The target is a VOC domain-containing protein.

Target sequence: MSLELLGLDNVLLPVGDLAEAVDFYERAGFPLAFRLDEAGIAGLKVGTETPGVLLRQEDGLPHRPAGEWSPRLWIEVPDARKAAVELTSAGVVPGAPFSVSTGWTVELADPWGNILGFTDYLKRPSLARATATAGEHEPDREREPTAR

Starting minibinder: SLNLPENLTLEELVEVLQDLIDALEAAPPTELVDSDIISLRFIINMIRQLPDVDPEILARFVSKVLRELREEYRGTPIADAVARIHRKHAGRR

Predicted starting complex, target first:
């Protein structure tokens, strides 16, 4: 059997309360793309492209700690240790940053046990992603997303 | 009030959203539209990924998106385009 995998699509994260989840993820640095309360669904941006993170409300899902072996969604940032400071300032407390061969990573669990990691390439900068504007032109600040 | 018919199919709702993206992409470079384009693309992806969401709920939601974009871009050609897109699709009943 040969499947044709075309790319990673949206990551679907179950949450127990959509409004609480949107507040948490916005504080964690994820801009809101849309929020559809009648269906219990919200979309969060990751960078300047789609796909991103899709939150789905699951009634009855309680707050719970992350499992030690739960999957991690790692997202590249320019500086993970700076991200950890910014998260803490926003009231979202990450774990301690840790060193890896390419740079630093900091991990964060949401109230329902979904694990995110913010990872950088400061020890191997040639492997880092370019910014969306890749040094050709610094555009004007983008208009803030409107909650949909 | 830019309401869409609640009996539009998922495919017709995607067409509304794509028409909005096309209108934003046609805007002059002085309009800051990229964040809204990303949001609209994400909504299309959600509709395709989660086809069990009730089309009547989605139609009300896309109607809200039309109203929000018209207000956000009030006084620009984008707002006129939103109105034209609404008229195009509202006749589908």
């Amino acid at each position: 059997m040969s499947l044709e995998l075309l790319g990673l699509d949206n990551v679907l994260l179950p949450v127990g309360d959509l409004a609480e989840a949107v507040d948490f993820y916005e504080r964690a640095g994820f801009p809101l793309a849309f929020r559809l309360d009648e269906a219990g669904i919200a979309g969060l941006k990751v960078g300047t492209e789609t796909p991103g993170v899709l939150l789905r409300q699951e009634d009855g899902l309680p707050h719970r700690p992350a499992g030690e072996w739960s999957p991690r969604l790692w997202i590249e940032v320019p500086d993970a240790r700076k991200a950890a400071v910014e998260l803490t300032s926003a009231g979202v407390v990450p774990g301690a940053p840790f060193s890896v061969s390419t740079g630093w990573t900091v991990e964060l669990a949401d109230p329902w046990g979904n694990i995110l990691g913010f990872t950088d390439y400061l020890k191997r900068p040639s492997l880092a992603r370019a910014t969306a504007t890749a040094g050709e032109h610094e555009p004007d600040r983008e208009r803030e997303p409107t909650a949909r | 009030s830019l309401n869409l018919p609640e009996n539009l199919t998922l495919e017709e709702l995607v067409e509304v959203l794509q028409d909005l993206i096309d209108a934003l992409e046609a805007a002059p470079p002085t309009e800051l539209v990229d964040s809204d384009i990303i949001s609209l693309r994400f909504i299309i992806n959600m509709i395709r990924q989660l086809p069990d969401v009730d089309p009547e709920i989605l139609a009300r939601f896309v109607s809200k998106v039309l109203r929000e974009l018209r207000e956000e871009y009030r006084g620009t050609p984008i707002a006129d385009a939103v109105a034209r897109i609404h008229r195009k699709h509202a006749g589908r009943r």

Every structure and outcome described here was computed, and none was measured in an experiment.

The first mutant combined L50F and F61T, and it scored below the starting design. In the binder's third helix, Phe61 had rested against the target's Phe34, Leu36 and Arg148, whereas the smaller threonine reached only Leu36. In the preceding loop, position 50 traded the target's Ile41 for Leu54. Losing aromatic cover over a hydrophobic strand was a plausible cost, though either replacement could have been responsible.

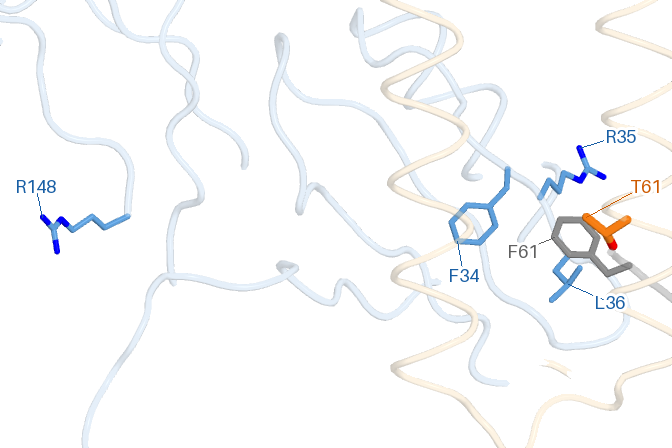
F61T beside the target's Phe34, Arg35, Leu36 and Arg148, with the old side chain in gray, the new one in orange and target residues in blue. In every panel, a dashed line is a polar contact in that particular model; a bond that most other predictions lack is treated as absent in the text.

With L32A, in the binder's second helix, the design scored level with the start. Leu32 had only grazed the target's Arg143, and alanine made no lasting contact, so there seemed to be little to lose.

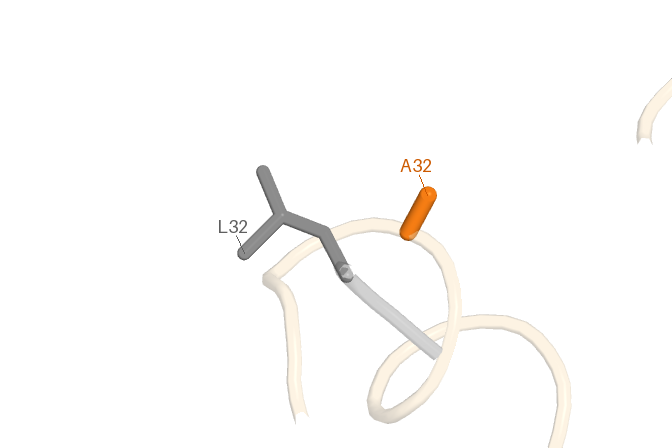
L32A, with the old binder laid onto the new pose and no target residue near enough to draw.

N45F with I57W scored far below the start. The binder's Asn45 had hydrogen-bonded to the target's Thr50, while phenylalanine merely brushed Asp9 and Asn10. Tryptophan kept Ile57's packing against the target's Leu36 and Glu38 and added a hydrogen bond to Glu38. Elsewhere, the binder's Ser39 lost its hydrogen bond to the backbone of target Ala33. One or both large rings may have disturbed the fit.

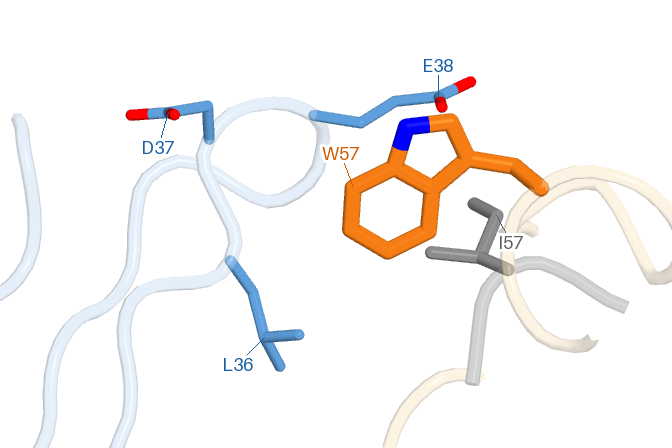
I57W next to the target's Leu36, Asp37 and Glu38.

The mutant carrying F61A and E72Y, both in the third helix, also scored far below the start. Of Phe61's target partners, alanine retained only Leu36. Tyrosine gave up Glu72's salt bridge to the target's Arg148 and its hydrogen bond to Thr146, and the binder shifted on the target. A second poor result with a small residue at 61 suggested that the ring mattered, without isolating it.

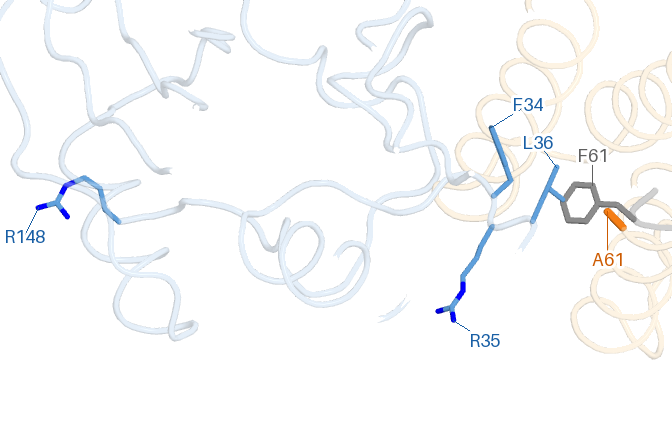
F61A with the target's Phe34, Arg35, Leu36 and Arg148.

L69M and E72K together scored about the same as the start. The binder's Leu69 had hardly reached the target's Arg148, and neither new side chain held a contact. Glu72's bonds therefore appeared dispensable, which made F61A the likelier cause of the previous drop.

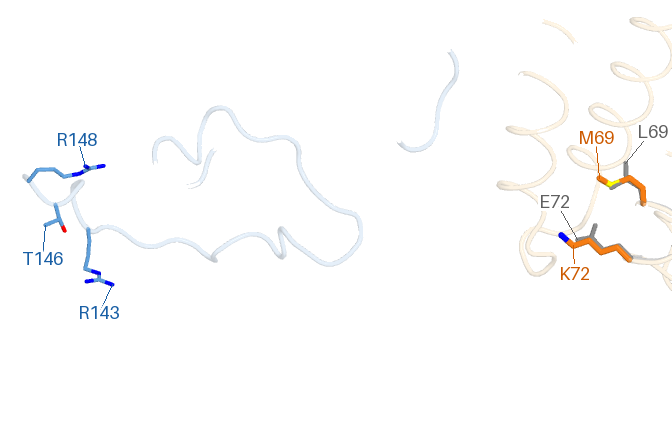
E72K and L69M near the target's Arg143, Thr146 and Arg148.

Pairing D34E with M46K in the second helix put the design below the start. Binder position 34 had no stable contact in either form. Met46 had lain against the target's Phe34 and Leu54, and lysine touched both, plus Ile41. However, the binder moved, and its Phe42 came away from the target's Thr50 and Leu54. A charge among hydrophobic side chains was the probable difficulty.

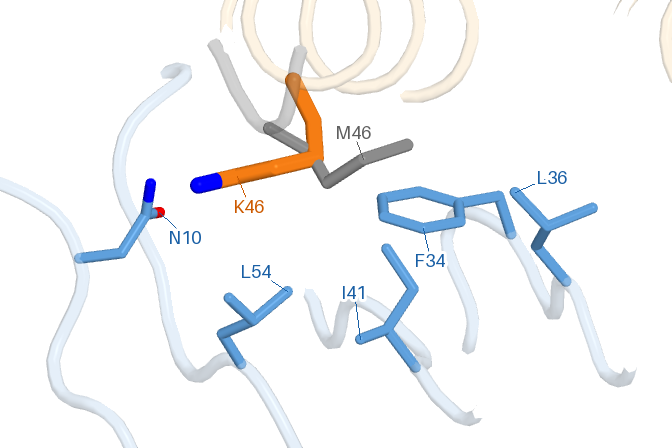
M46K among the target's Asn10, Phe34, Leu36, Ile41 and Leu54.

I43W alone scored far below the start. Both side chains packed against the target's Phe34, but with tryptophan, the binder's Ser35 and Ile38 lost contacts with target Lys45, and Ser39 lost its backbone bond to Ala33. New contacts farther along the helix did not compensate. The larger side chain may have levered this stretch away from the target.

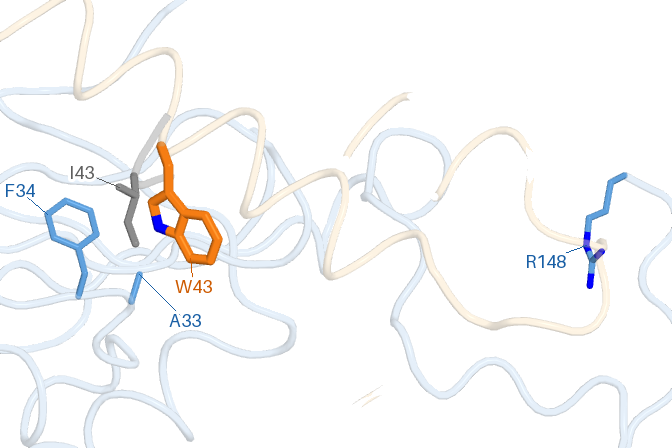
I43W beside the target's Ala33, Phe34 and Arg148.

Another single replacement, E68L, scored below the start. Glu68, in the binder's third helix, had formed a salt bridge with the target's Arg148, which leucine could not do. The hydrogen bond from binder Asn45 to target Thr50 also disappeared. Unlike Glu72, this acidic residue appeared to be needed.

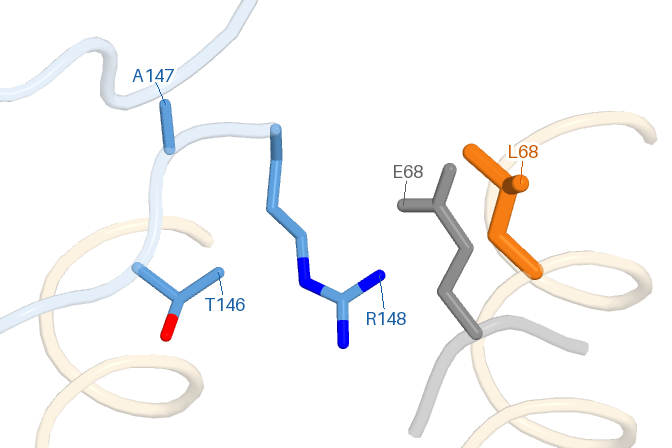
E68L near the target's Thr146, Ala147 and Arg148.

D34N scored on a par with the start. Neither aspartate nor asparagine at this binder position engaged the target steadily. That tolerance supported M46K as the source of the earlier loss alongside D34E.

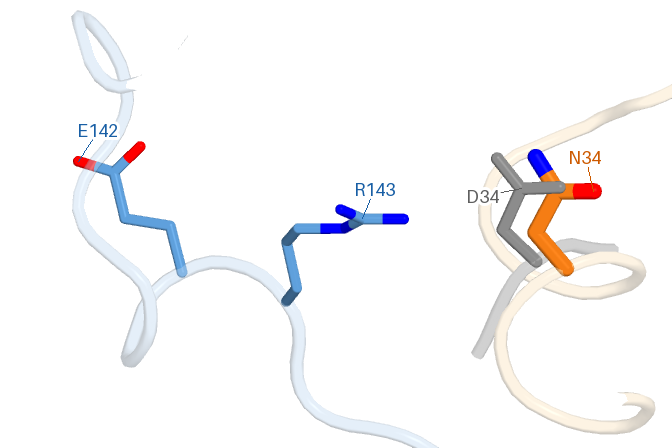
D34N with the target's Glu142 and Arg143.

I38Q scored above the start and became the best design so far. Glutamine preserved this second-helix position's packing against the target's Lys45 and Thr48, and added hydrogen bonds to the backbone of Gly47 and Glu49. An amide can pair with exposed loop backbone as isoleucine cannot, which probably explained the gain. Contacts with the target's Thr50 also rearranged: the binder's Arg41 and Asn45 now leaned on it, replacing Phe42's packing and Asn45's hydrogen bond.

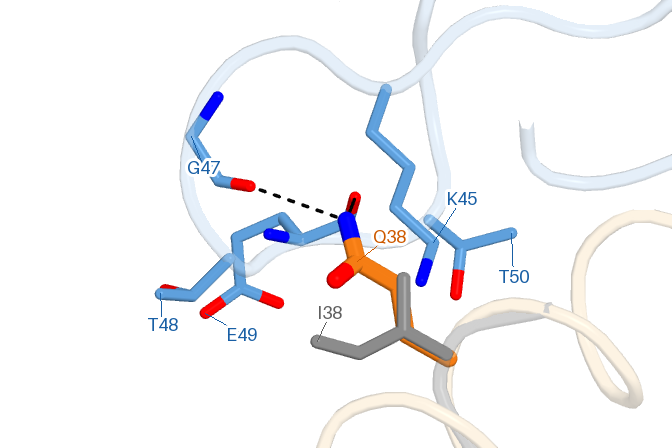
I38Q against the target's Lys45, Gly47, Thr48, Glu49 and Thr50.

Adding I57Y and R60S gave a mutant that scored far below the best design so far. Tyrosine kept the contacts with the target's Leu36 and Glu38 and bonded to the backbone of Asp37, but serine abandoned Arg60's salt bridge to Glu38. The binder's Ser39 again lost its bond to target Ala33. The missing charge pair, the bulk at 57, or both could have caused the drop.

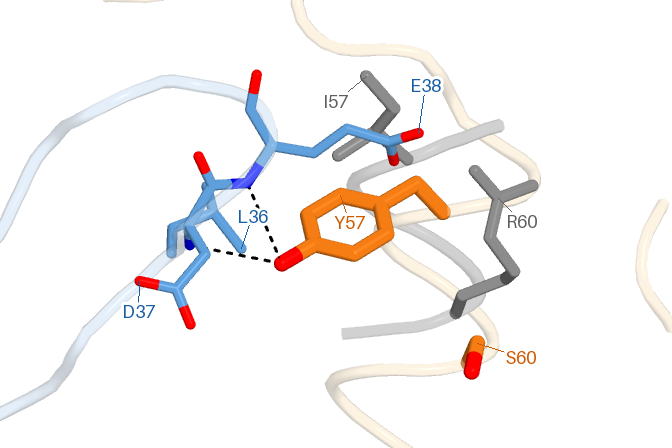
I57Y and R60S beside the target's Leu36, Asp37 and Glu38.

M46A with I57M scored below the I38Q design. Alanine still touched the target's Phe34, and methionine at 57 added Ala39 to its neighbors Leu36 and Glu38. The binder's Phe42 lost the target's Asn10, and its Val53 lost Ala39. Alanine may have covered the hydrophobic surface too thinly, but the contacts gave no clear explanation.

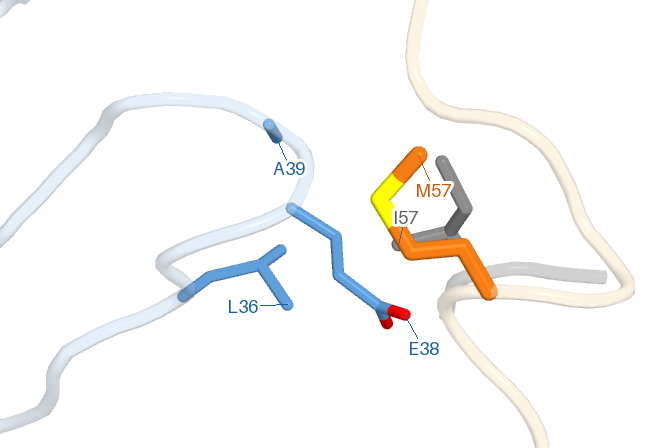
I57M with the target's Leu36, Glu38 and Ala39.

The score held roughly steady with R41Q and F42V, in the second helix. Glutamine took over Arg41's packing on the target's Thr50. Phe42 had spread across the target's Asn10, Ala33, Phe34, Gly43, Leu44, Gly52 and Leu54, whereas valine packed only on Ala33 and Phe34, with a backbone hydrogen bond to Asn10. The binder's Met46 picked up Leu54. For all its reach, the ring seemed replaceable, though this mutant was not kept.

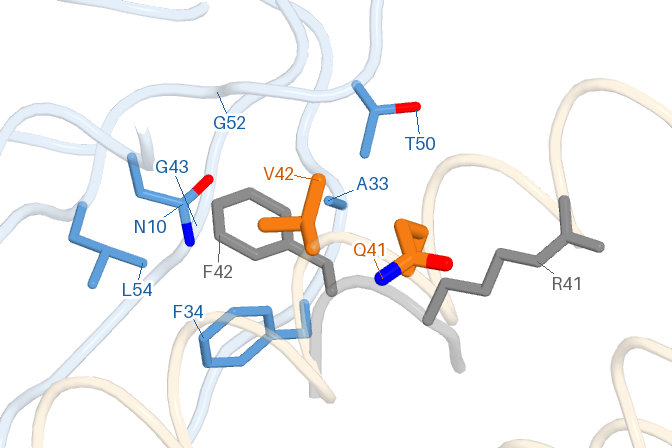
F42V and R41Q with the target's Asn10, Ala33, Phe34, Gly43, Thr50, Gly52 and Leu54.

Two conservative replacements, M46I and R60K, together scored below the best design so far. Isoleucine touched the target's Phe34 and Leu54, but lysine, despite its positive charge, did not sustain Arg60's salt bridge to target Glu38. The binder's Ser39, Arg41 and Phe42 also lost contacts. Either the broken bridge or a stiffer, branched side chain at 46 might have been to blame.

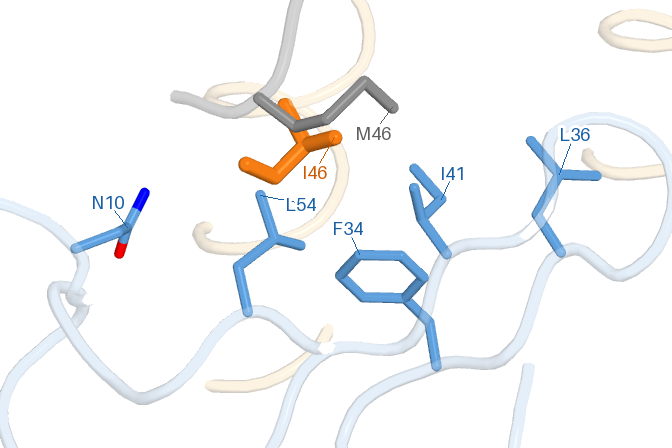
M46I among the target's Asn10, Phe34, Leu36, Ile41 and Leu54.

F42S with N45G scored above the I38Q design, and this mutant was carried forward as the best design so far. Serine kept only the target's Phe34 from the ring's broad footprint, and glycine gave up Thr50, just skimming Asn10. Meanwhile, the binder's Met46 extended from Phe34 onto the target's Leu36, Ile41 and Leu54. Removing bulk may have let the helix settle and methionine fill that hydrophobic patch. Neither replacement could be credited alone, and shrinking position 42 to valine had brought no gain.

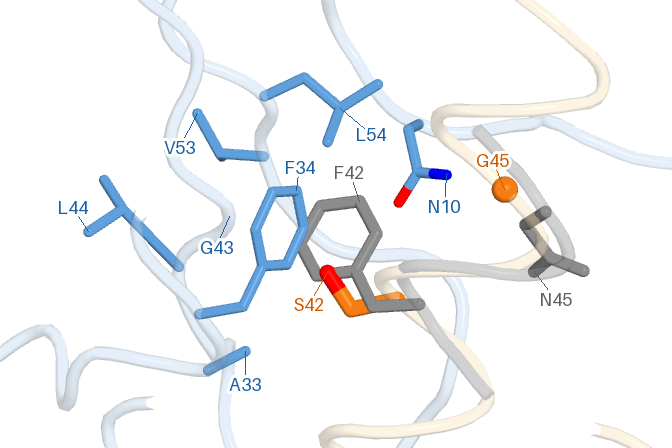
F42S and N45G facing the target's Asn10, Ala33, Phe34, Gly43, Leu44, Val53 and Leu54.

E31R and V65T scored about even with the best design so far. The binder's Glu31 had been only marginally in touch with the target's Glu138, and arginine found no partner. Threonine lost Val65's packing on target Arg148, and the salt bridge from binder Asp52 to target Arg56 vanished too. None of these contacts seemed essential.

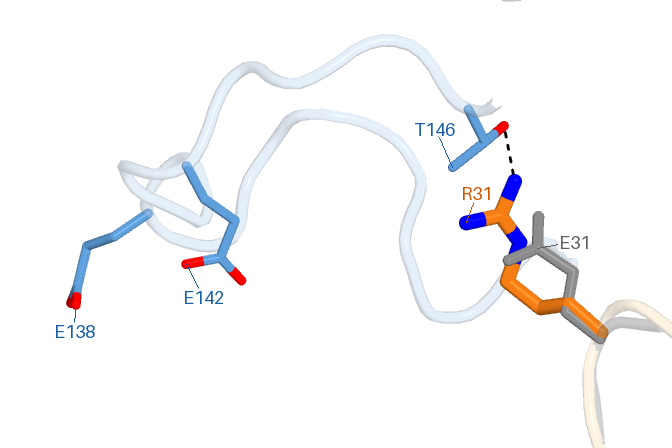
E31R near the target's Glu138, Glu142 and Thr146.

The combination of E31Y and L50H scored below the best design so far. Tyrosine made no persistent contact. Histidine kept Leu50's target neighbors, Ile41 and Arg56, and added Leu12, but the binder's Met46 lost Leu36 and its Gln49 stopped packing on Asp9. Since position 31 had tolerated arginine, the likelier problem was a polar ring at the edge of the hydrophobic patch.

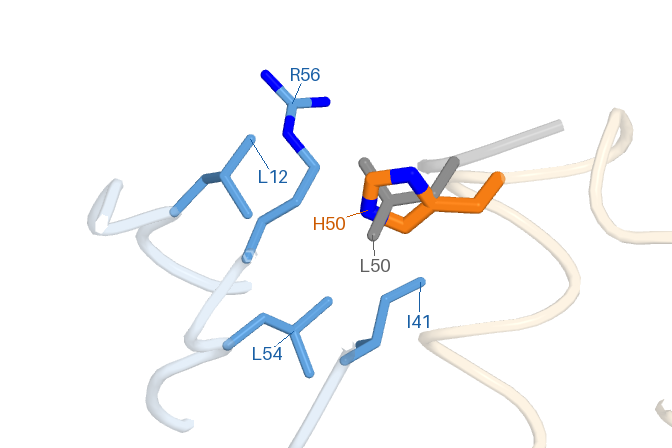
L50H beside the target's Leu12, Ile41, Leu54 and Arg56.

S35A with D36K scored much the same as the best design so far. Alanine kept the backbone hydrogen bond to the target's Lys45, losing only the one from serine's side chain. Lysine broke Asp36's salt bridge to target Arg148, which also parted from the binder's Phe61, Val65 and Glu72. Much of the network around that terminal arginine thus appeared optional, although Glu68's bridge was not among the losses.

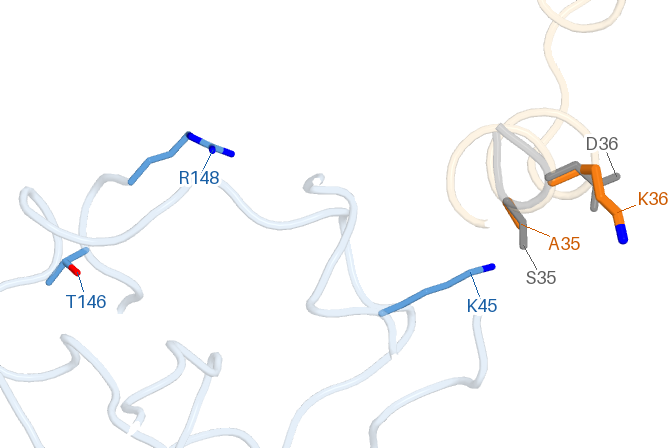
S35A and D36K with the target's Lys45, Thr146 and Arg148.

The best design overall carried I38Q, F42S and N45G. It scored far above the start, and its interface was predicted with confidence.

Final minibinder: SLNLPENLTLEELVEVLQDLIDALEAAPPTELVDSDIQSLRSIIGMIRQLPDVDPEILARFVSKVLRELREEYRGTPIADAVARIHRKHAGRR

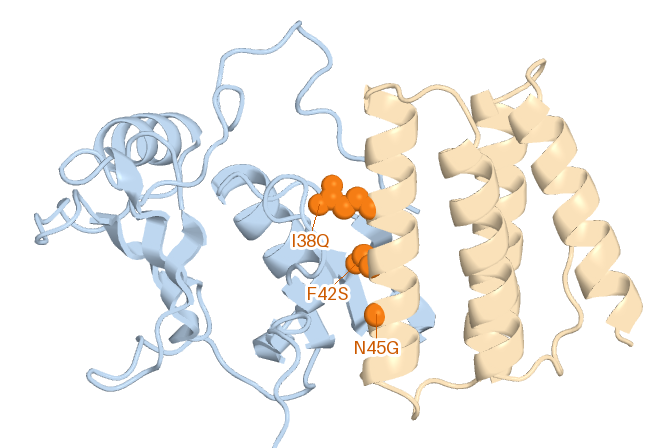
The final complex, with the target in pale blue, the binder in pale orange and the side chains that differ from the start as orange spheres.

The predictions favored hydrophobic cover over the target's Phe34, Leu36, Ile41 and Leu54, supplied by the binder's Ile43, Met46, Leu50, Ile57 and Phe61. Tryptophan at 43 was clearly disfavored. Mutants with a small residue at 61, rings at 50 or 57, or lysine, alanine or isoleucine at 46 also scored lower, though each carried a second replacement. Small residues at 42 and 45 were favored as a pair, possibly because they made room for Met46.

Around that core, the predictions favored Gln38 bonding to the backbone of the target's Gly47 and Glu49, and Glu68 pairing with Arg148. Arg60 opposite the target's Glu38 also looked worth keeping, on less direct evidence. The bond from binder Ser39 to target Ala33 was missing in many lower-scoring mutants, but also in one that scored level, making it only a warning sign. Binder positions 31, 32, 34, 35, 36, 41, 65, 69 and 72 each accepted a replacement with little predicted effect. Overall, the predictions favored a close fit with well-placed polar partners, and extra contacts from bulkier side chains brought no evident benefit.